# Editing a minibinder against the toxin RelE

## The starting design

The starting design is a helical minibinder of 91 residues that lays its first helix against the bacterial addiction module toxin RelE. All structures and binding changes described here are computational predictions, not experimental observations.

Target sequence: MYDILGLVKAIRIHRKVTKELEDLELSLKQKLAELLALLAEGENLGMPVSRPMPVVEHGVHELRIKDHTGQFRVFYFTKNADAILVFHLFKKKTQETPAQEIELGKKRLKEMRS

Starting binder sequence: GLEEAMDIMNYTMNILGVLLKLNGVASEYVMRLLKEDAEKIFKAMSKLDEEKLNEVIGDFPEDAQEVIRGFYKNHKEEFKEIYEEYPEFFQ

A model of the two together, with the target as the first chain:
């Protein structure tokens, strides 16, 4: 059998993000899973679905996903050799990312790496 | 061809594996899906064989079964297209 994983990197998800996902629609989780599977296979994603977020840290990016309930942003980190770290999720309410979300993202990324 | 169908299967099942993780399914079942049951599940979904699908996943936890069935229902037309386009893979 062909190696069915085919993954270059594992996906690690911060426990707070997993908990926050419990309340979201399956359709949104499916869109997220599709993008994360591409990242795990070694694909680089760019606009419109992903953009760099160096204000959080070099190597951090945001996925930009939406469904009928709203628009969401997911922070992920690519500079870990073994895994894509998925560490922050929030619903988009304003054009610019609030400083509160940036600071929480920094905190959560530090928690995953410690 | 056969290689293309296998690539589609691997990507599809990786998506499902990540979806299970996003829904909090225990890691042992995610790994079982990806390493042991991927082909059986993919073929059951592509043939639109709901009885076979339920049989193959029946000893997974209920939360995992719900995710797998939801994924199947959301992609039935895509699975039908795969089956029709790559009949050699399903021989």
């Amino acid at each position: 059998m062909y190696d069915i994983l085919g993954l270059v990197k594992a996906i690690r998800i911060h426990r707070k993000v997993t908990k926050e996902l419990e309340d979201l629609e399956l359709s949104l989780k499916q869109k997220l899973a599709e993008l994360l599977a591409l990242l795990a296979e070694g694909e680089n994603l760019g606009m419109p679905v992903s953009r760099p977020m160096p204000v959080v840290e070099h190597g951090v990016h945001e996925l930009r996903i939406k469904d009928h309930t709203g628009q969401f942003r997911v922070f992920y980190f690519t500079k870990n050799a073994d895994a894509i770290l998925v560490f922050h999720l929030f619903k988009k309410k304003t054009q610019e990312t609030p400083a509160q979300e940036i600071e929480l993202g920094k905190k959560r990324l530090k928690e995953m790496r410690s | 061809g056969l290689e293309e169908a296998m690539d589609i299967m691997n990507y599809t099942m990786n998506i499902l594996g990540v979806l299970l993780k996003l829904n909090g399914v225990a890691s042992e079942y995610v790994m079982r899906l990806l390493k042991e049951d991927a082909e059986k599940i993919f073929k059951a979904m592509s043939k639109l064989d709901e009885e076979k699908l339920n049989e193959v996943i029946g000893d997974f936890p209920e939360d995992a079964q719900e995710v797998i069935r939801g994924f199947y229902k959301n992609h039935k037309e895509e699975f039908k297209e795969i089956y029709e386009e790559y009949p050699e893979f399903f021989q």

The middle of the interface is hydrophobic. Binder residues Ile15, Val18, Leu19 and Leu22 surround Ala33 on a target helix, and Leu22 also reaches target Ile13, Leu21 and Leu32. Toward one end, binder Tyr11 and Asn14 meet target Glu41, while binder Asn10 and, from helix 2, Leu34 rest on the target loop bearing Ile4 and Leu5. Toward the other, binder Lys21 lies against Ile11 on a target strand, and binder Asn23 hydrogen-bonds to target Lys29.

Each step makes one edit to the parent sequence, meaning the best binder so far, and is judged against it.

## Step 1: Tyr11→Arg

Once Tyr11→Arg is introduced, binding is expected to increase relative to the parent sequence. On helix 1, the tyrosine hydrogen-bonds to the backbone of target Glu34 and lies against Leu38 and Glu41. Arginine gives up the first two contacts but forms a salt bridge with Glu41. Pairing a positive charge with this carboxylate appears to be worth more than the contacts of the tyrosine. The edit is carried forward.

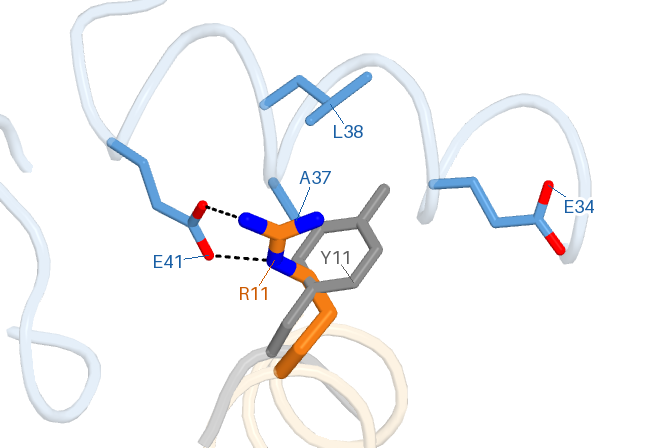
Tyr11→Arg, with the old side chain in gray, the new one in orange, and target Glu34, Ala37, Leu38 and Glu41 in blue. In every panel, a dashed line is a polar contact in that particular model; the text counts only contacts that most of the models share.

## Step 2: Leu22→Tyr

If Leu22→Tyr is made, predicted binding is far poorer. The leucine sits among target Ile13, Leu21, Leu32, Ala33 and Leu36, in a nonpolar pocket formed by strand and helix residues. The variant has no reliable bound structure, so its contacts cannot be read. A plausible explanation is that the pocket has neither room for the ring nor a partner for its hydroxyl. Leu22 stays.

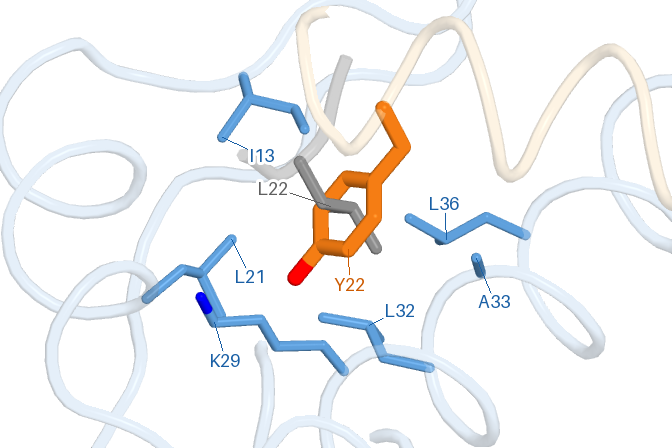
Leu22→Tyr, shown with target Ile13, Leu21, Leu32, Ala33 and Leu36.

## Step 3: Leu22→Trp

With Leu22→Trp, the modelled association deteriorates sharply. The binder can no longer be placed on the target with any certainty. Tryptophan is largely hydrophobic, but its rigid double ring is probably much too large for the space that leucine fills. The edit is discarded.

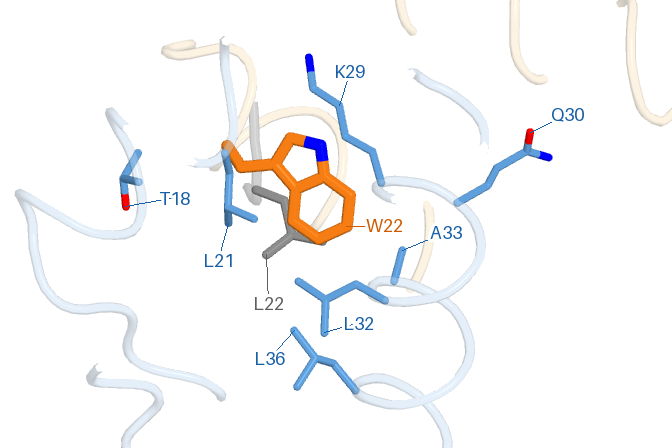
Leu22→Trp, shown with target Thr18, Leu21, Lys29, Leu32 and Leu36.

## Step 4: Leu19→Ile

The predicted verdict on Leu19→Ile is strongly detrimental. This helix 1 leucine lies across target Leu26, Lys29, Gln30 and Ala33, whereas the isoleucine variant yields no trustworthy arrangement of the two chains. The side chains are isomers, which points to shape as the cause. Isoleucine branches next to the backbone and may be unable to spread over the target helix as leucine does. Leu19 is retained.

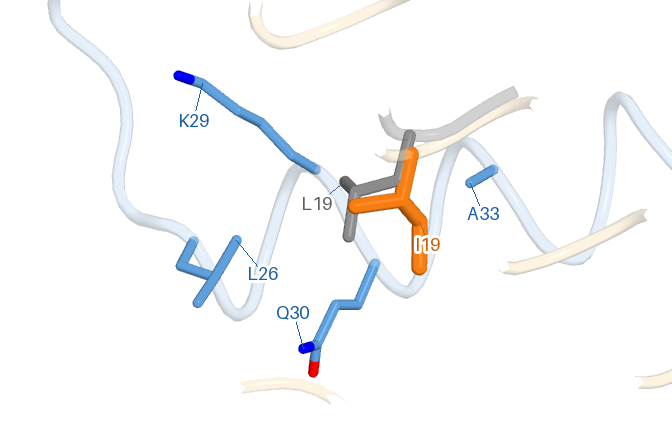
Leu19→Ile, shown with target Leu26, Lys29, Gln30 and Ala33.

## Step 5: Leu22→Phe

Once Leu22→Phe is introduced, binding is expected to fall far below that of the parent sequence. Again, no dependable complex emerges. Phenylalanine lacks the hydroxyl of tyrosine, so burial of a polar group cannot be the whole problem at this position. All three aromatic results fit a pocket that accepts a compact aliphatic side chain and excludes broad, flat rings. Leucine remains.

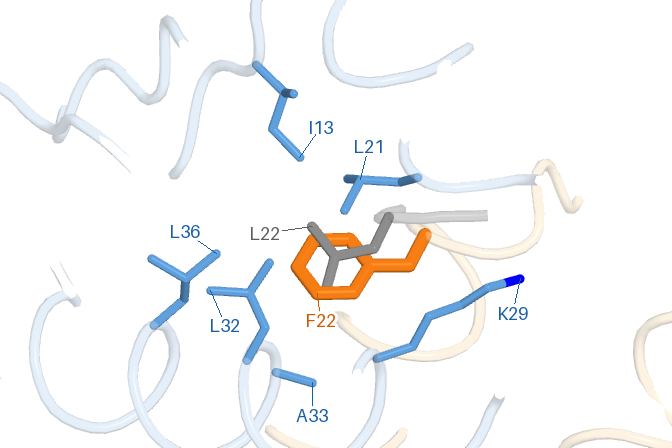
Leu22→Phe, shown with target Ile13, Leu21, Leu32, Ala33 and Leu36.

## Step 6: Lys21→Gln

If Lys21→Gln is made, predicted binding is far better. The lysine on helix 1 rests against target Tyr2, Ile11 and Ile13, while glutamine makes a hydrogen bond to the backbone of Ile11. An amide suits the exposed backbone of a strand, and removing a charge from beside nonpolar residues may also help. The gain comes even though binder Leu19, Leu22 and Asn23 lose some packing. Gln21 joins Arg11 in the parent sequence.

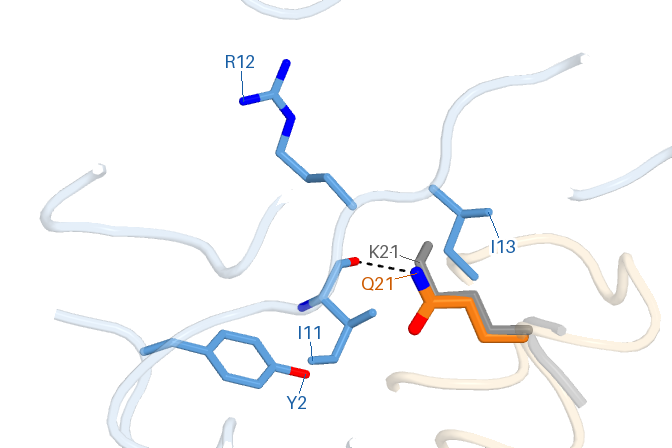
Lys21→Gln, shown with target Tyr2, Ile11, Arg12 and Ile13.

## Step 7: Ile15→Asn

With Ile15→Asn, the modelled association weakens. Isoleucine covers target Ala33 and Glu34, but asparagine keeps only Glu34. Binder Val18, Leu19 and Asn23 gain some packing, and Arg11 loses its packing against target Glu41. The likely cost is that a polar amide makes a poor neighbour for the methyl group of Ala33. Ile15 stays.

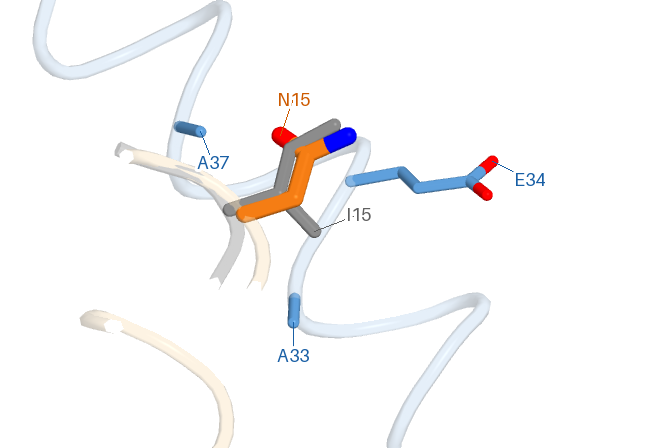
Ile15→Asn, shown with target Ala33, Glu34 and Ala37.

## Step 8: His75→Asn

The computed effect of His75→Asn is beneficial. Position 75 lies on binder helix 4, where histidine only grazes target Gln30. Asparagine forms a hydrogen bond with that residue, plausibly because two amides can offer each other both a donor and an acceptor. Elsewhere, binder Leu19 and Asn23 regain packing against target Leu26 and Lys29 respectively, while Arg11 loses its packing against Glu41. Asn75 is carried forward.

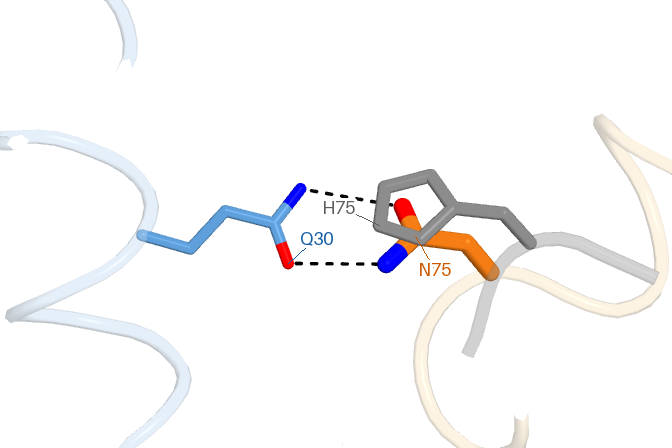
His75→Asn, shown with target Gln30.

## Step 9: Asn10→Ser

Once Asn10→Ser is introduced, binding is expected to stay level with the parent sequence. Asparagine hydrogen-bonds to the backbone of target Ile4, whereas the shorter serine finds no lasting contact. Binder Arg11 meanwhile settles back against target Glu41. The bond to the loop seems either to contribute little or to be easily offset. The edit is not kept.

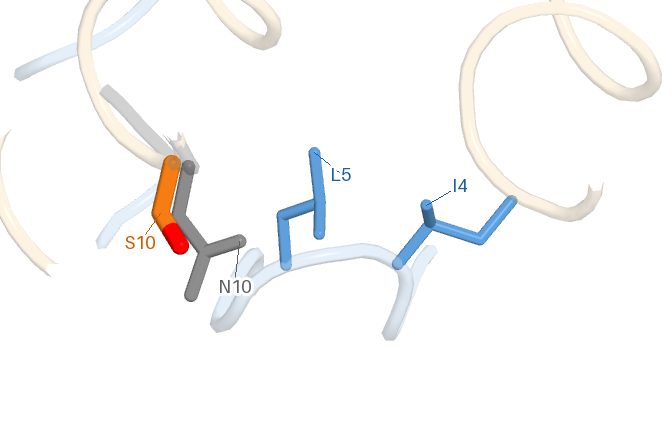
Asn10→Ser, shown with target Ile4 and Leu5.

## Step 10: Asn23→Thr

If Asn23→Thr is made, predicted binding is comparable. Asparagine both leans on and hydrogen-bonds to target Lys29, while threonine merely brushes Thr18, Leu26 and Lys29. Binder Leu19, Gln21 and Leu34 also shed some packing. The contacts do not explain why these losses cost so little. Asn23 remains.

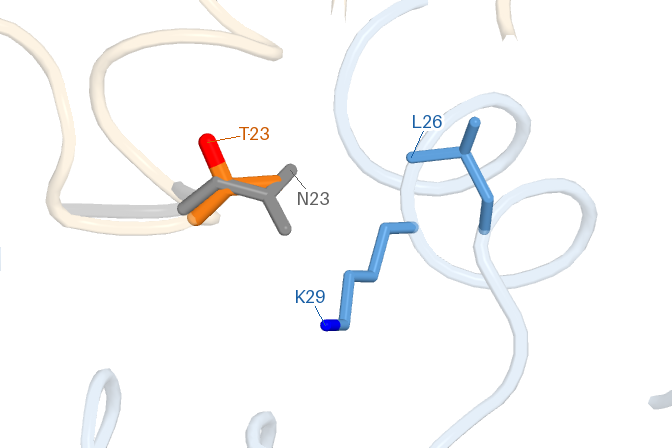
Asn23→Thr, shown with target Leu26 and Lys29.

## Step 11: Asn23→Ser

With Asn23→Ser, the modelled association holds. Serine loses the hydrogen bond to target Lys29 and only skims that residue and Leu26, with the same losses elsewhere as threonine. Together, the two edits suggest that this bond is dispensable, perhaps because water can satisfy a lysine about equally well. The parent sequence is unchanged.

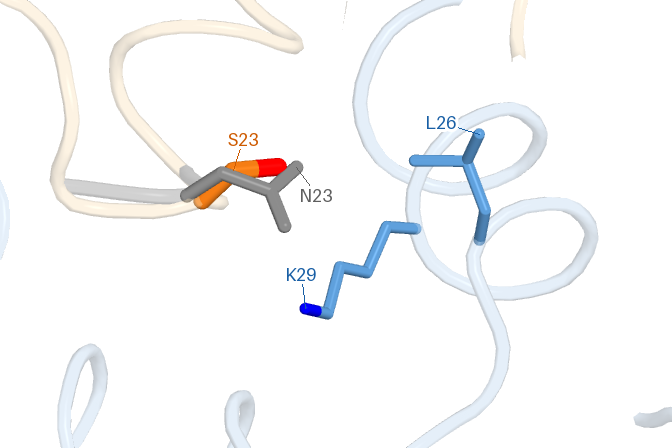
Asn23→Ser, shown with target Leu26 and Lys29.

## Step 12: Ile15→Thr

Ile15→Thr is predicted to be inconsequential. Threonine preserves the contacts with target Ala33 and Glu34, and binder Arg11 picks up target Leu38. Unlike asparagine in step 7, threonine shares the β-branched shape of isoleucine and retains a methyl group. The position therefore seems to tolerate some polarity as long as Ala33 stays covered. Ile15 is retained.

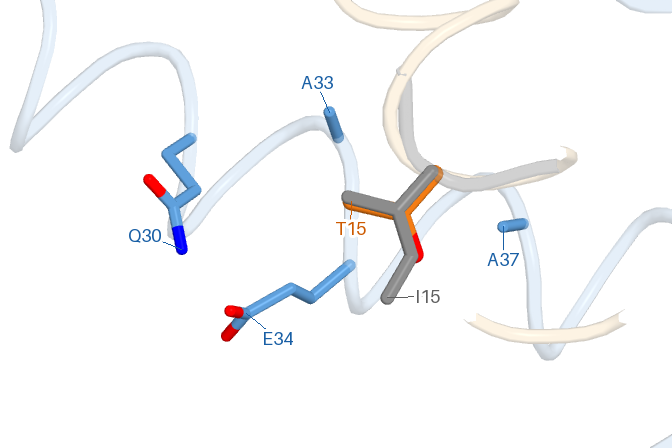
Ile15→Thr, shown with target Gln30, Ala33, Glu34 and Ala37.

## Step 13: Val18→Ile

Once Val18→Ile is introduced, binding is expected to remain about the same. Both side chains touch target Ile11, Ala33, Leu36 and Ala37 at the centre of the interface. The extra carbon finds no new partner, while binder Leu19 loses target Ala33 and binder Gln21 loses target Ile13. The site apparently accommodates the added bulk without rewarding it. Val18 stays.

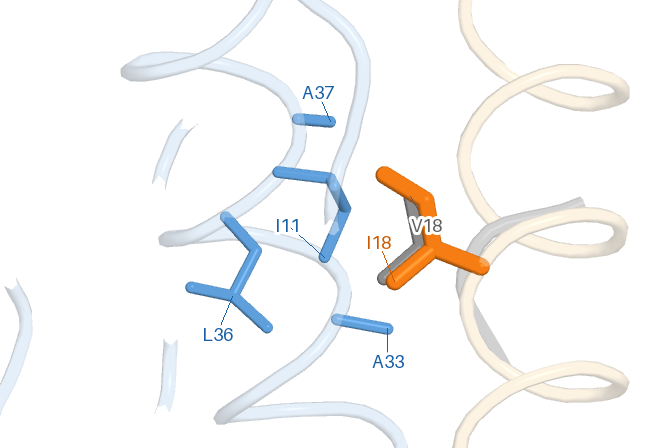
Val18→Ile, shown with target Ile11, Ala33, Leu36 and Ala37.

## Step 14: Asn14→Ile

If Asn14→Ile is made, computed binding is similar to that of the parent sequence. Asparagine hydrogen-bonds to target Glu41 and the backbone of Leu5, and lies against Leu5 and Leu7. Isoleucine can make neither bond, but fits against Leu7, Ala37 and Glu41. On this mixed surface, nonpolar packing seems to compensate for the lost polar contacts. The edit is not adopted.

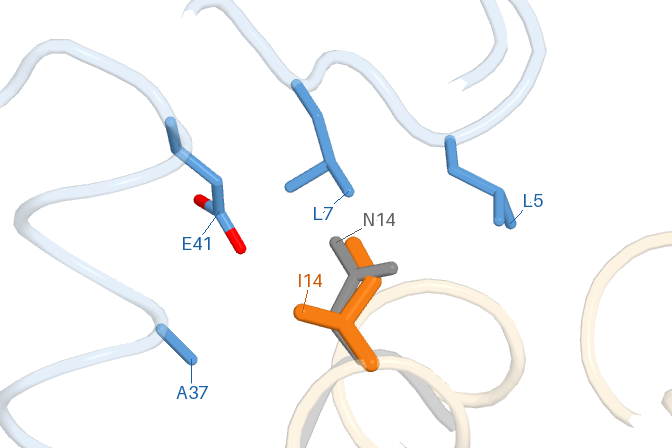
Asn14→Ile, shown with target Leu5, Leu7, Ala37 and Glu41.

## Step 15: Asn75→Ser

With Asn75→Ser, the association is predicted to hold. Serine keeps the hydrogen bond to target Gln30, and the neighbouring binder residue Asn74 now bonds to Gln30 as well. Position 75 appears to call for a small hydrogen-bonding group, whether amide or hydroxyl. Asn75 remains.

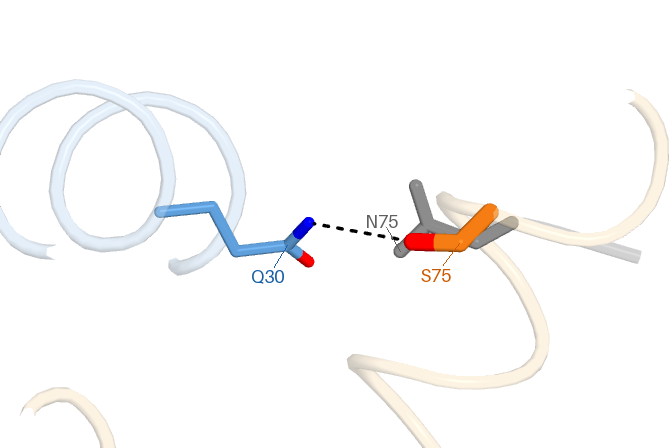
Asn75→Ser, shown with target Gln30.

## Step 16: Asn74→Thr

The predicted verdict on Asn74→Thr is detrimental. From helix 4, asparagine makes only glancing contact with target Leu26, Ser27 and Gln30, and threonine with Gln30 alone. Such faint contacts do not readily explain the result, although a β-branched residue may sit less comfortably at this point in the helix. The edit is discarded.

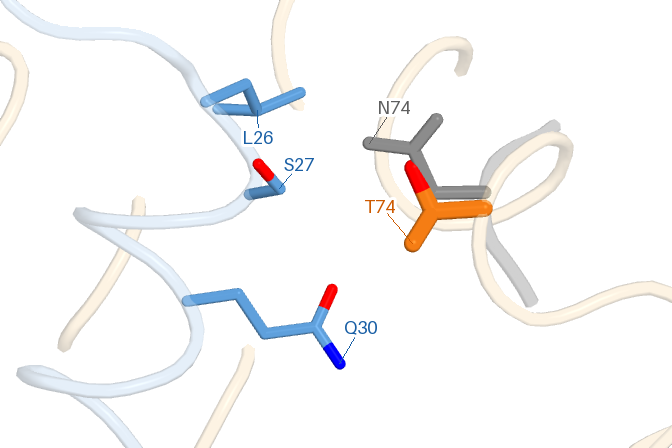
Asn74→Thr, shown with target Leu26, Ser27 and Gln30.

## Step 17: Asn10→Leu

Once Asn10→Leu is introduced, binding is expected to roughly match that of the parent sequence. Leucine exchanges the hydrogen bond to the backbone of target Ile4 for nonpolar contact with Leu5. Since asparagine, serine and leucine fare alike, this position probably bears little of the load. Asn10 stays.

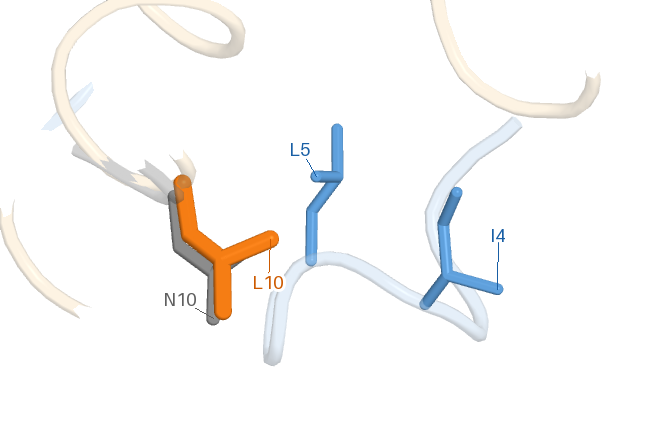
Asn10→Leu, shown with target Ile4 and Leu5.

## Step 18: Gln21→Asp

If Gln21→Asp is made, predicted binding is poorer. In the parent sequence, glutamine bonds to the backbone of target Ile11 and also lies along Ile11 and Ile13. Aspartate scarcely reaches either. It is shorter, and its carboxylate cannot donate a hydrogen bond. Taken with step 6, this suggests that the strand prefers a neutral amide of sufficient length to a charge of either sign. Gln21 is retained.

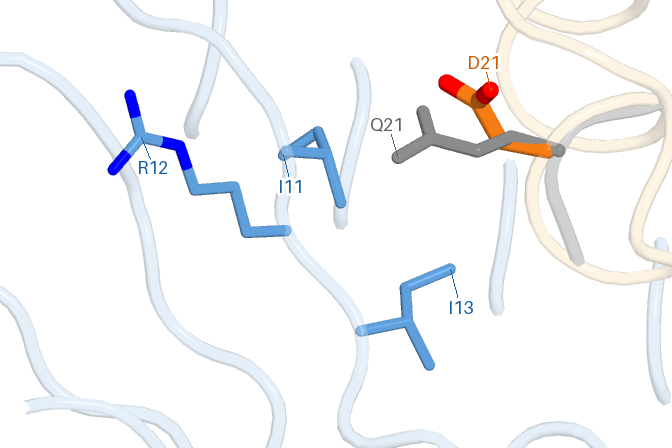
Gln21→Asp, shown with target Ile11, Arg12 and Ile13.

## The final design: Tyr11→Arg, Lys21→Gln and His75→Asn

The best design of the series combines these three edits. It is predicted to bind far better than the starting design, and its interface is modelled with confidence.

Final binder sequence: GLEEAMDIMNRTMNILGVLLQLNGVASEYVMRLLKEDAEKIFKAMSKLDEEKLNEVIGDFPEDAQEVIRGFYKNNKEEFKEIYEEYPEFFQ

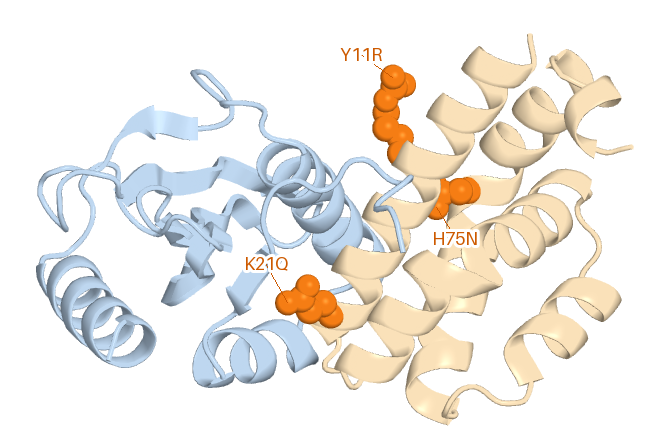
The final complex, with the target in pale blue, the binder in pale orange, and binder Arg11, Gln21 and Asn75 as orange spheres.

## What RelE wants from a binder

The predictions favor a helix that presents aliphatic side chains to the patch around target Ala33. Binder positions 19 and 22 are the most demanding, and both do best with leucine. Position 18 accepts valine or isoleucine, and position 15 accepts isoleucine or threonine.

Around this core, the predictions favor well-matched polar groups: glutamine at 21 to reach the backbone of target Ile11, and asparagine or serine at 75 to bond with target Gln30, against which binder Phe71 also rests. Arginine is preferred to tyrosine at 11, although its salt bridge to target Glu41 is not among the steady contacts of the final model. Binder positions 10, 14 and 23 tolerate the alternatives tried.

The edits to avoid, on these predictions, are above all aromatic rings at 22 and isoleucine at 19, along with lysine or aspartate at 21, asparagine at 15 and threonine at 74.